Student: The binder covers a surface made mostly of strands, with loops at its edges, on a DUF1934 domain-containing protein from a Clostridiales bacterium.

The target is MTKNVMISIRGFELGEPGEDITVEAKGDYHYVNGKHYIRYDETTDEPGKVTNNIIKISPNQIEIIKKGVANTTMIFDLDNVTIANYKVPYGQLLLEIDTYLMNIHISDELITVLLNYRLKSNNEVISSNQTEIKVNPDR

The starting nanobody is QVQLQESGGGLVQAGGSLRLSCAASGSSIRNKVMGWYRQAPGKQREFVAISIGDDEKYAGSVKGRFTISRDNAKNTVYLQMNSLEPEDTAVYYCNVFRFLYFYWGQGTQVTVSA

Backbone model:
């Protein structure tokens, strides 16, 4: 995998009619202490303001760390329901993340992460999602 | 992508009422986390109201005056604003949390004259 990468994130909601979401970005890749780090910036959470994203891929865990206008660490773990506090300057949202499928494929030409998970807030399931993350060399 | 469009803003005298609408497309709002926020000139965007399923929370400054509601059949969330005060003057934004992100509308201007 090259230092400069193309990131594609595709999501859809299981069991609901609706359009897929696709996010595409350029970013950076690093391999440190047996973990894969993908960094990219976006303005999705607030137009005109940047949030730095870090995707950390471990053998058994995916972390998505947001810093900037949005601040959170979201942990996807098959063995545990995790809790994220999604903080913005004007409030916060507590999320329970119940991950029940995680497939990770890593090669020199492609990193693919596939996640199936439920999001809960206030003891209500707010969505059941599939998220696919693809990381390609930016040559 | 989910798209949100606010409407119903305008100029109103103090003590008056407005109802803001936020129409969503590209996703159902059923069971989604949706909210209203506002930004006055030179200030940070601030929380107004949030709806999660049947639960609602309000900022202290608007509690008792503002009511968030939704109509799932119209895929629309509302903010009923009563007893408006000049300090309520702001651009009002709705948002939804979907696929690990907040998505925002373009905003609608509310101006409350003395």
């Amino acid at each position: 995998m090259t230092k400069n990468v193309m990131i594609s994130i595709r999501g859809f909601e299981l069991g609901e009619p609706g359009e897929d979401i696709t996010v595409e970005a350029k970013g950076d890749y690093h391999y440190v202490n047996g973990k894969h780090y993908i960094r990219y910036d976006e303005t999705t959470d607030e137009p005109g303001k940047v949030t730095n994203n870090i995707i950390k891929i471990s053998p058994n865990q995916i972390e998505i760390i947001k810093k900037g206008v949005a601040n959170t660490t979201m942990i996807f773990d098959l063995d545990n329901v995790t809790i994220a506090n999604y903080k913005v300057p004007y409030g916060q949202l507590l999320l329970e993340i119940d991950t029940y499928l995680m497939n990770i494929h890593i090669s020199d030409e492609l990193i693919t992460v596939l996640l199936n998970y439920r999001l809960k807030s206030n003891n209500e399931v707010i969505s059941s999602n599939q998220t696919e993350i693809k990381v390609n060399p930016d040559r | 992508q989910v798209q949100l469009q606010e409407s119903g803003g305008g100029l109103v005298q103090a003590g008056g009422s407005l109802r803001l609408s936020c129409a969503a497309s590209g996703s159902s709002i059923r069971n989604k986390v949706m909210g209203w926020y506002r930004q006055a000139p030179g200030k940070q965007r601030e929380f107004v109201a949030i709806s999660i399923g049947d639960d609602e929370k309000y900022a202290g400054s608007v509690k008792g005056r503002f009511t968030i509601s939704r109509d799932n059949a119209k895929n629309t969330v509302y903010l009923q604003m009563n007893s408006l005060e000049p300090e309520d003057t702001a651009v009002y934004y709705c948002n939804v949390f979907r696929f690990l992100y907040f998505y925002w509308g373009q905003g609608t201007q509310v101006t409350v004259s003395a």

How should I read the comparisons?

Tutor: Every structure and binding outcome here is computed, and none comes from an assay. Numbering runs sequentially along each chain, without an antibody scheme. Each variant mutates the binder and is compared with the template, the best design so far.

Student: Does the variant with G53->R and F99->L hold the target more tightly?

Tutor: Yes, in the prediction, and it becomes the template. In CDR2, G53 hardly reaches the target, whereas arginine forms a salt bridge with target E124 and a hydrogen bond to the V125 backbone. In CDR3, leucine keeps phenylalanine's contacts with target G11, F12, E13, I21 and N129. The new bonds may explain the gain, but neither mutation is tested alone.

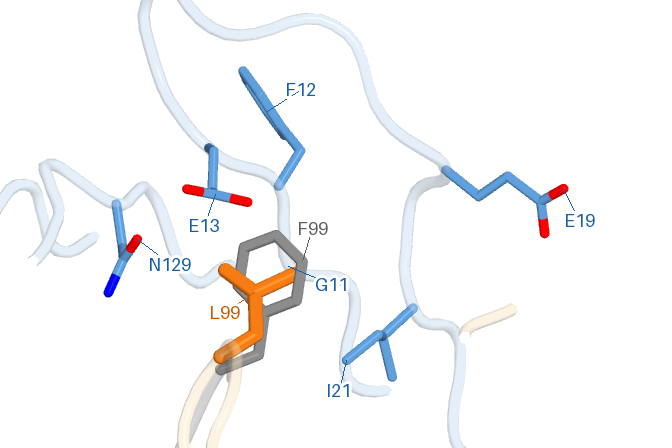
F99->L beside target G11, F12, E13, I21 and N129, with the old side chain gray, the new orange and target residues blue. Here and below, any dashes link polar atoms that lie close in one sampled model; the text counts only contacts that most of the models share.

Student: Does L100->F make a better binder?

Tutor: No, a poorer one is predicted. Leucine rests against target M74 and Y117, and the ring adds F76, Y86, I97 and L119. Binder F102 loses its backbone hydrogen bond to target D45, but the contacts do not clearly explain the decline.

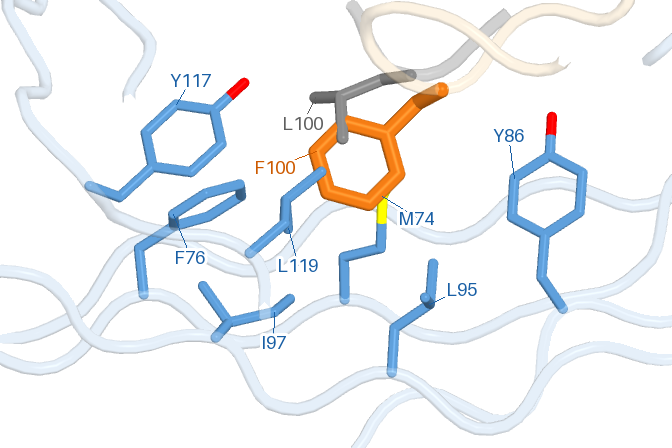
L100->F near target M74, F76, Y86 and Y117.

Student: True or false: with G26->A and L99->H, it binds less well.

Tutor: True, far less well in the model. Alanine in CDR1 loses glycine's backbone hydrogen bond to target E19. Histidine bonds to the target's G11 backbone but gives up E13 and N129. Either change could be responsible.

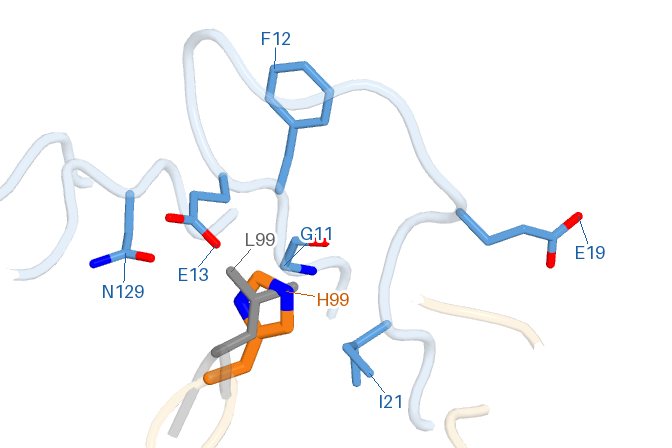
L99->H near target G11, F12, E13 and I21.

Student: Would S27->K with F102->R make the complex more or less stable?

Tutor: Much less stable, by prediction. Lysine gains a salt bridge to target D20 that serine lacks. In CDR3, arginine trades the ring's packing on target A70 and Y86 for a salt bridge to D45 and a hydrogen bond to Y86. The binder shifts and loses two hydrogen bonds to target E19, so new charge pairs guarantee nothing.

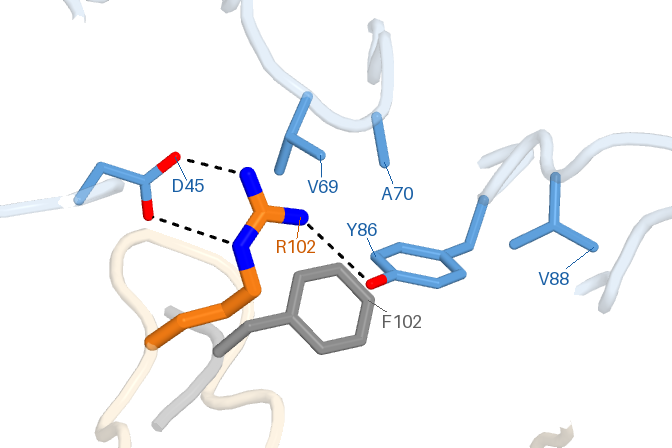
F102->R near target D45, A70 and Y86.

Student: Is G26->N with F102->K favourable for binding?

Tutor: No, it is computed to be strongly unfavourable. Asparagine loses the backbone bond to target E19. Lysine still lies against target Y86 but loses A70 and the bond to D45, perhaps because a flexible, charged chain replaces a flat ring poorly.

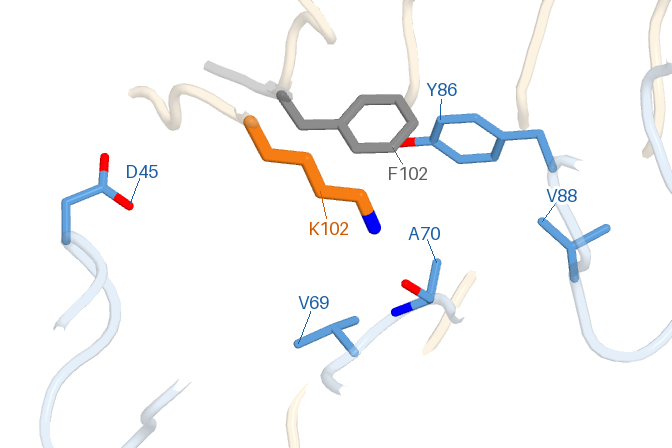
F102->K near target D45, A70 and Y86.

Student: Does the variant with S27->D and F102->R gain or lose affinity?

Tutor: It loses predicted affinity. Aspartate, like serine, only grazes the target. Arginine keeps target A70 and bonds to T72, but leaves Y86 as the binder shifts. Losing that aromatic contact may be the cost.

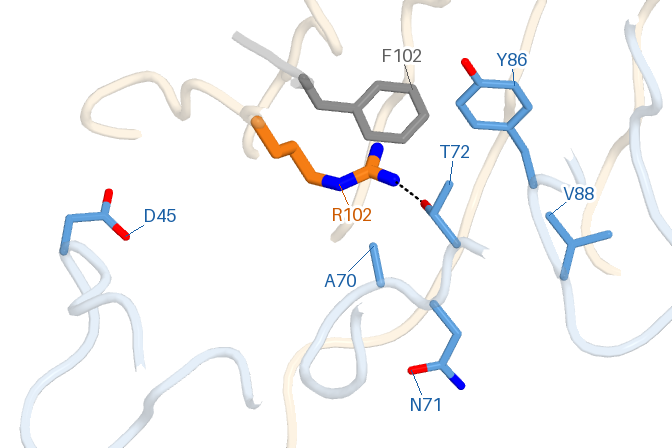
F102->R near target A70, T72 and Y86.

Student: Do R53->N and L100->F tighten the grip?

Tutor: Seemingly not; the modelled grip loosens. Asparagine still touches target E124, but without the salt bridge or the bond to V125. Phenylalanine again spreads onto target F76 and Y86. Since L100->F already does worse alone, asparagine's share is unclear.

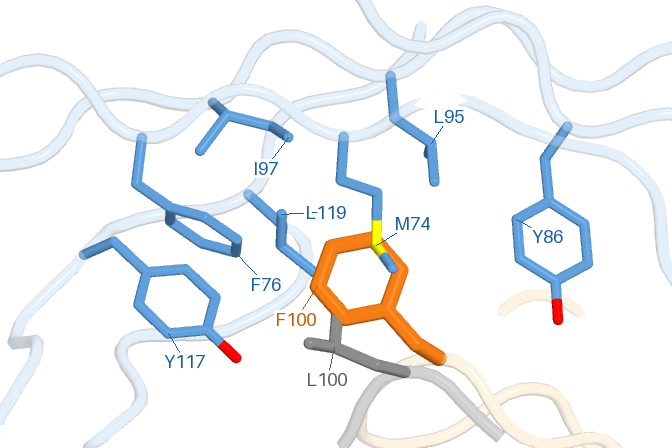
L100->F near target M74, F76, Y86 and L95.

Student: Is the version with L99->G and L100->Y a better binder?

Tutor: No, it is predicted to be far poorer. The model cannot place it reliably, so there are no new contacts to read. Glycine removes the side chain lying against target F12 and I21, while tyrosine adds bulk and a hydroxyl; either might unseat CDR3.

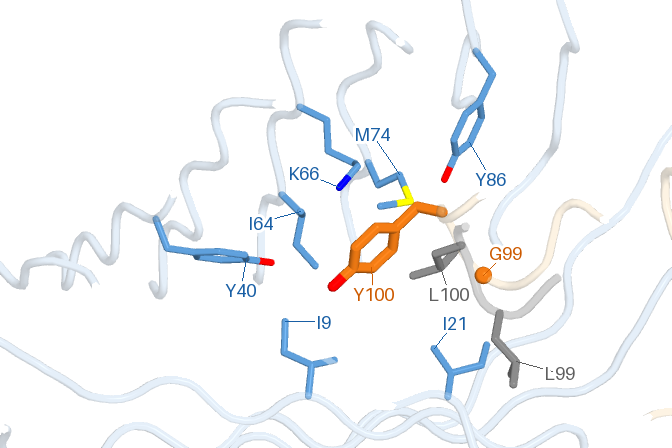
L99->G and L100->Y with target I9, I21, Y40, K66 and M74.

Student: True or false: I52->Q with F102->N weakens binding.

Tutor: True, and the predicted drop is large. Glutamine in CDR2 swaps packing on target L93 and I126 for a hydrogen bond to S121. Asparagine only brushes target D45 and Y86, and the binder shifts. Polar groups probably compensate poorly for two lost hydrophobic contacts.

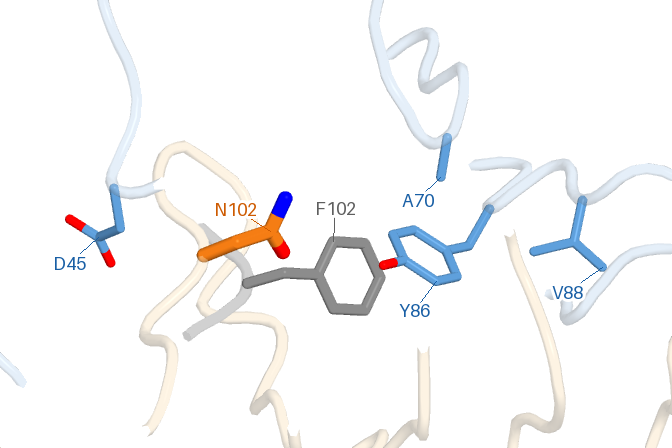
F102->N near target D45, A70 and Y86.

Student: With L100->F and Y101->D, is the complex more or less stable?

Tutor: Far less stable, as computed. The ring at 100 adds contacts including target I64 and F76. Binder Y101 packs against target I21, V23, E42 and T44 and hydrogen-bonds to E42. Aspartate gives that up, pairing with target K66 but sitting near the negative E42, which plausibly repels it.

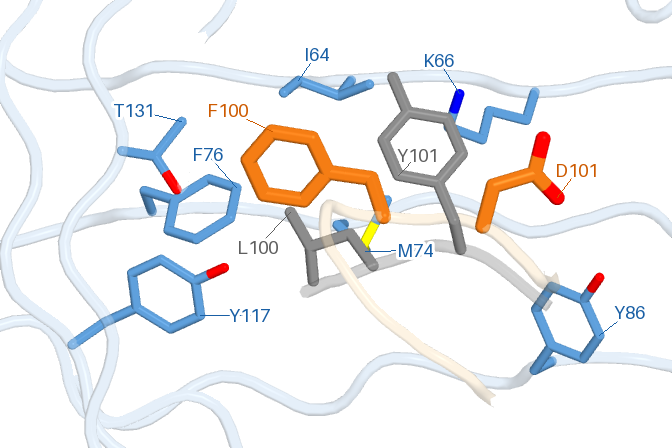
L100->F and Y101->D with target I64, K66, M74 and F76.

Student: Is Y103->K a favourable change?

Tutor: No, strongly unfavourable in the prediction. This CDR3 tyrosine rests on target I21, while lysine finds no lasting partner, and binder G26 loses its bond to target E19. The effect is large for so little contact, so the ring may also support the loop's shape.

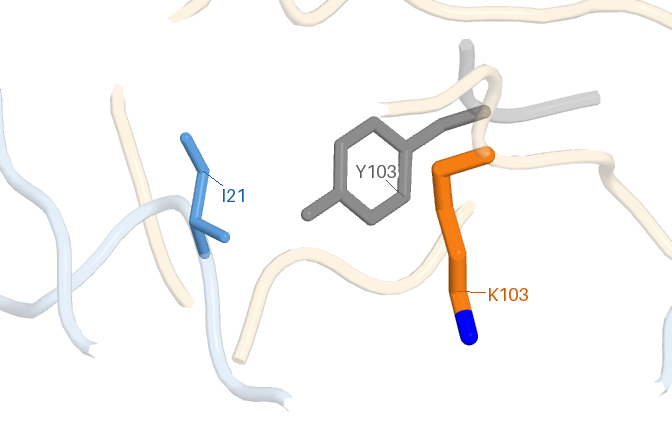
Y103->K beside target I21.

Student: Do N31->R and Y101->N gain or lose affinity?

Tutor: They are expected to lose it. In CDR1, arginine replaces a glancing contact with target I126 by a salt bridge to E16. Asparagine at 101 loses the packing on target I21 and V23, which likely outweighs that addition.

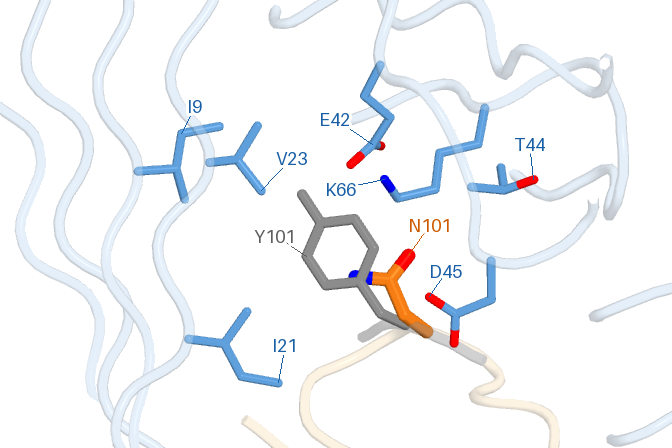
Y101->N near target I21, V23, E42 and K66.

Student: Does the I50->K variant hold on more tightly?

Tutor: Seemingly not; its predicted grip stays similar, and the template stands. This CDR2 isoleucine only skims target L93, and lysine makes no persistent contact, so there is probably little to lose in this pose.

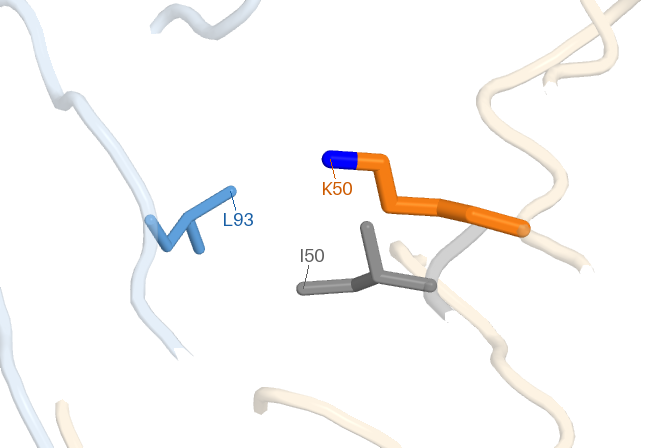
I50->K beside target L93.

Student: Does Y101->F make a better binder?

Tutor: Yes, the model favours it, and it becomes the template. Removing the hydroxyl costs the hydrogen bond to target E42 and the contact with T44, but the ring keeps I21, V23 and E42 and reaches I9. This largely nonpolar patch seems to value the ring above the bond. The binder also shifts, so the gain may not be wholly local.

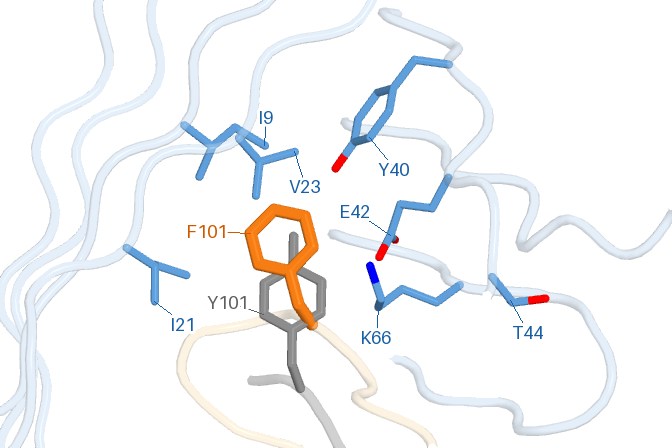
Y101->F near target I9, I21, V23 and E42.

Student: True or false: K57->N with L99->H binds less well than this template.

Tutor: True, according to the prediction. In CDR2, asparagine exchanges lysine's contact with target L93 for V88 and a bond to the Q92 backbone. Histidine again loses target N129. Both variants carrying it decline, hinting that 99 prefers a nonpolar side chain, though neither isolates it.

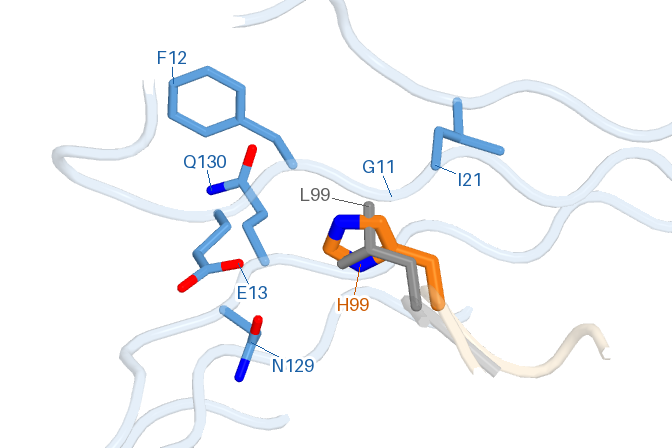
L99->H near target G11, F12, E13, I21 and N129.

Student: Would I52->L with K57->I make the complex more or less stable?

Tutor: More stable, as modelled, and both mutations enter the template. Leucine keeps target I126 but loses L95. Where lysine meets only target L93, isoleucine lies against V88, Y90, G91, Q92 and L93. A branched hydrophobic side chain plausibly suits that loop and its flanking strands, although the credit cannot be divided.

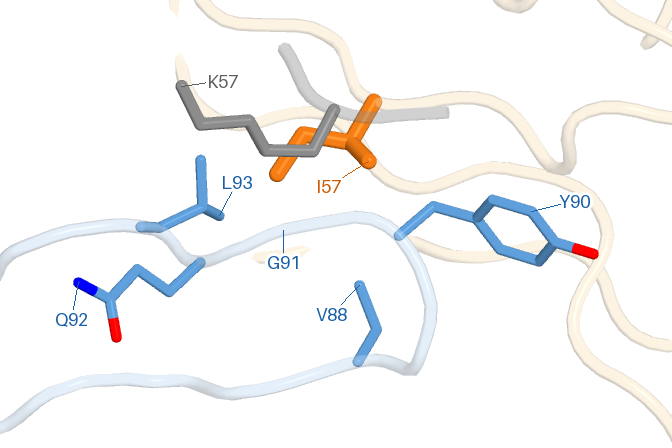
K57->I against target V88, Y90, G91, Q92 and L93.

Student: Is L100->F with F101->Y favourable?

Tutor: It is predicted to be neutral, so the template stays. The ring at 100 trades target T131 for I64, while tyrosine loses I9 and V23. Each residue fares worse than its alternative in an earlier comparison, and the contacts do not explain this tie.

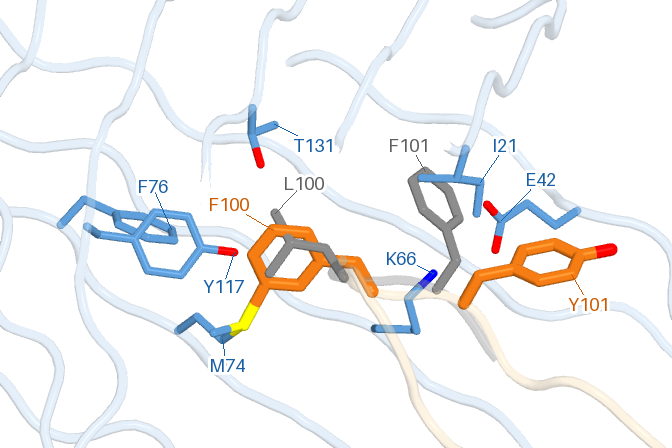
L100->F and F101->Y with target I21, E42, M74, F76 and Y117.

Student: Which design is best overall?

Tutor: The one carrying I52->L, G53->R, K57->I, F99->L and Y101->F. It is predicted to bind far better than the start, with a confidently modelled interface.

Its sequence is QVQLQESGGGLVQAGGSLRLSCAASGSSIRNKVMGWYRQAPGKQREFVAISLRDDEIYAGSVKGRFTISRDNAKNTVYLQMNSLEPEDTAVYYCNVFRLLFFYWGQGTQVTVSA

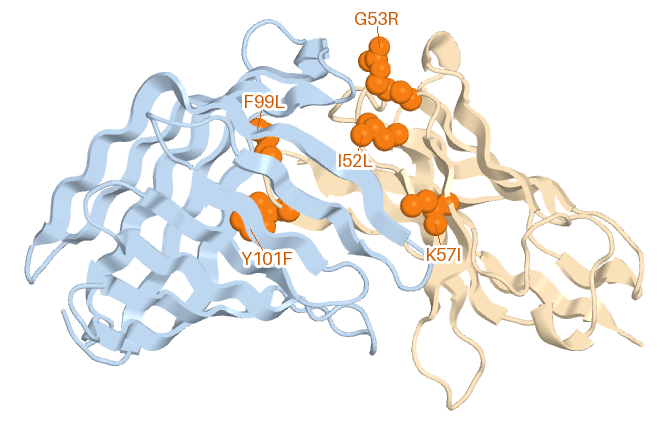
The final complex, with the target pale blue, the binder pale orange and side chains that differ from the start as orange spheres.

Student: What does this target want from a binder?

Tutor: The predictions favour a hydrophobic CDR3 on the strands: binder L99 against target F12 and I21, L100 against M74 and Y117, F101 against I9 and V23, and F102 against A70 and Y86, with Y103 retained. In CDR2, they favour aliphatic side chains at 52, by target I126, and at 57, by V88 and L93. Around these, the best design has binder R53 paired with target E124, binder K32 and R98 paired with target E13, and binder G26 bonded to the target's E19 backbone.

They disfavour variants that put charged or small polar side chains at 99 or 101 to 103, though most of that evidence comes from paired mutations. A larger ring at 100 brings no predicted gain, and added salt bridges do not rescue variants that give up hydrophobic packing.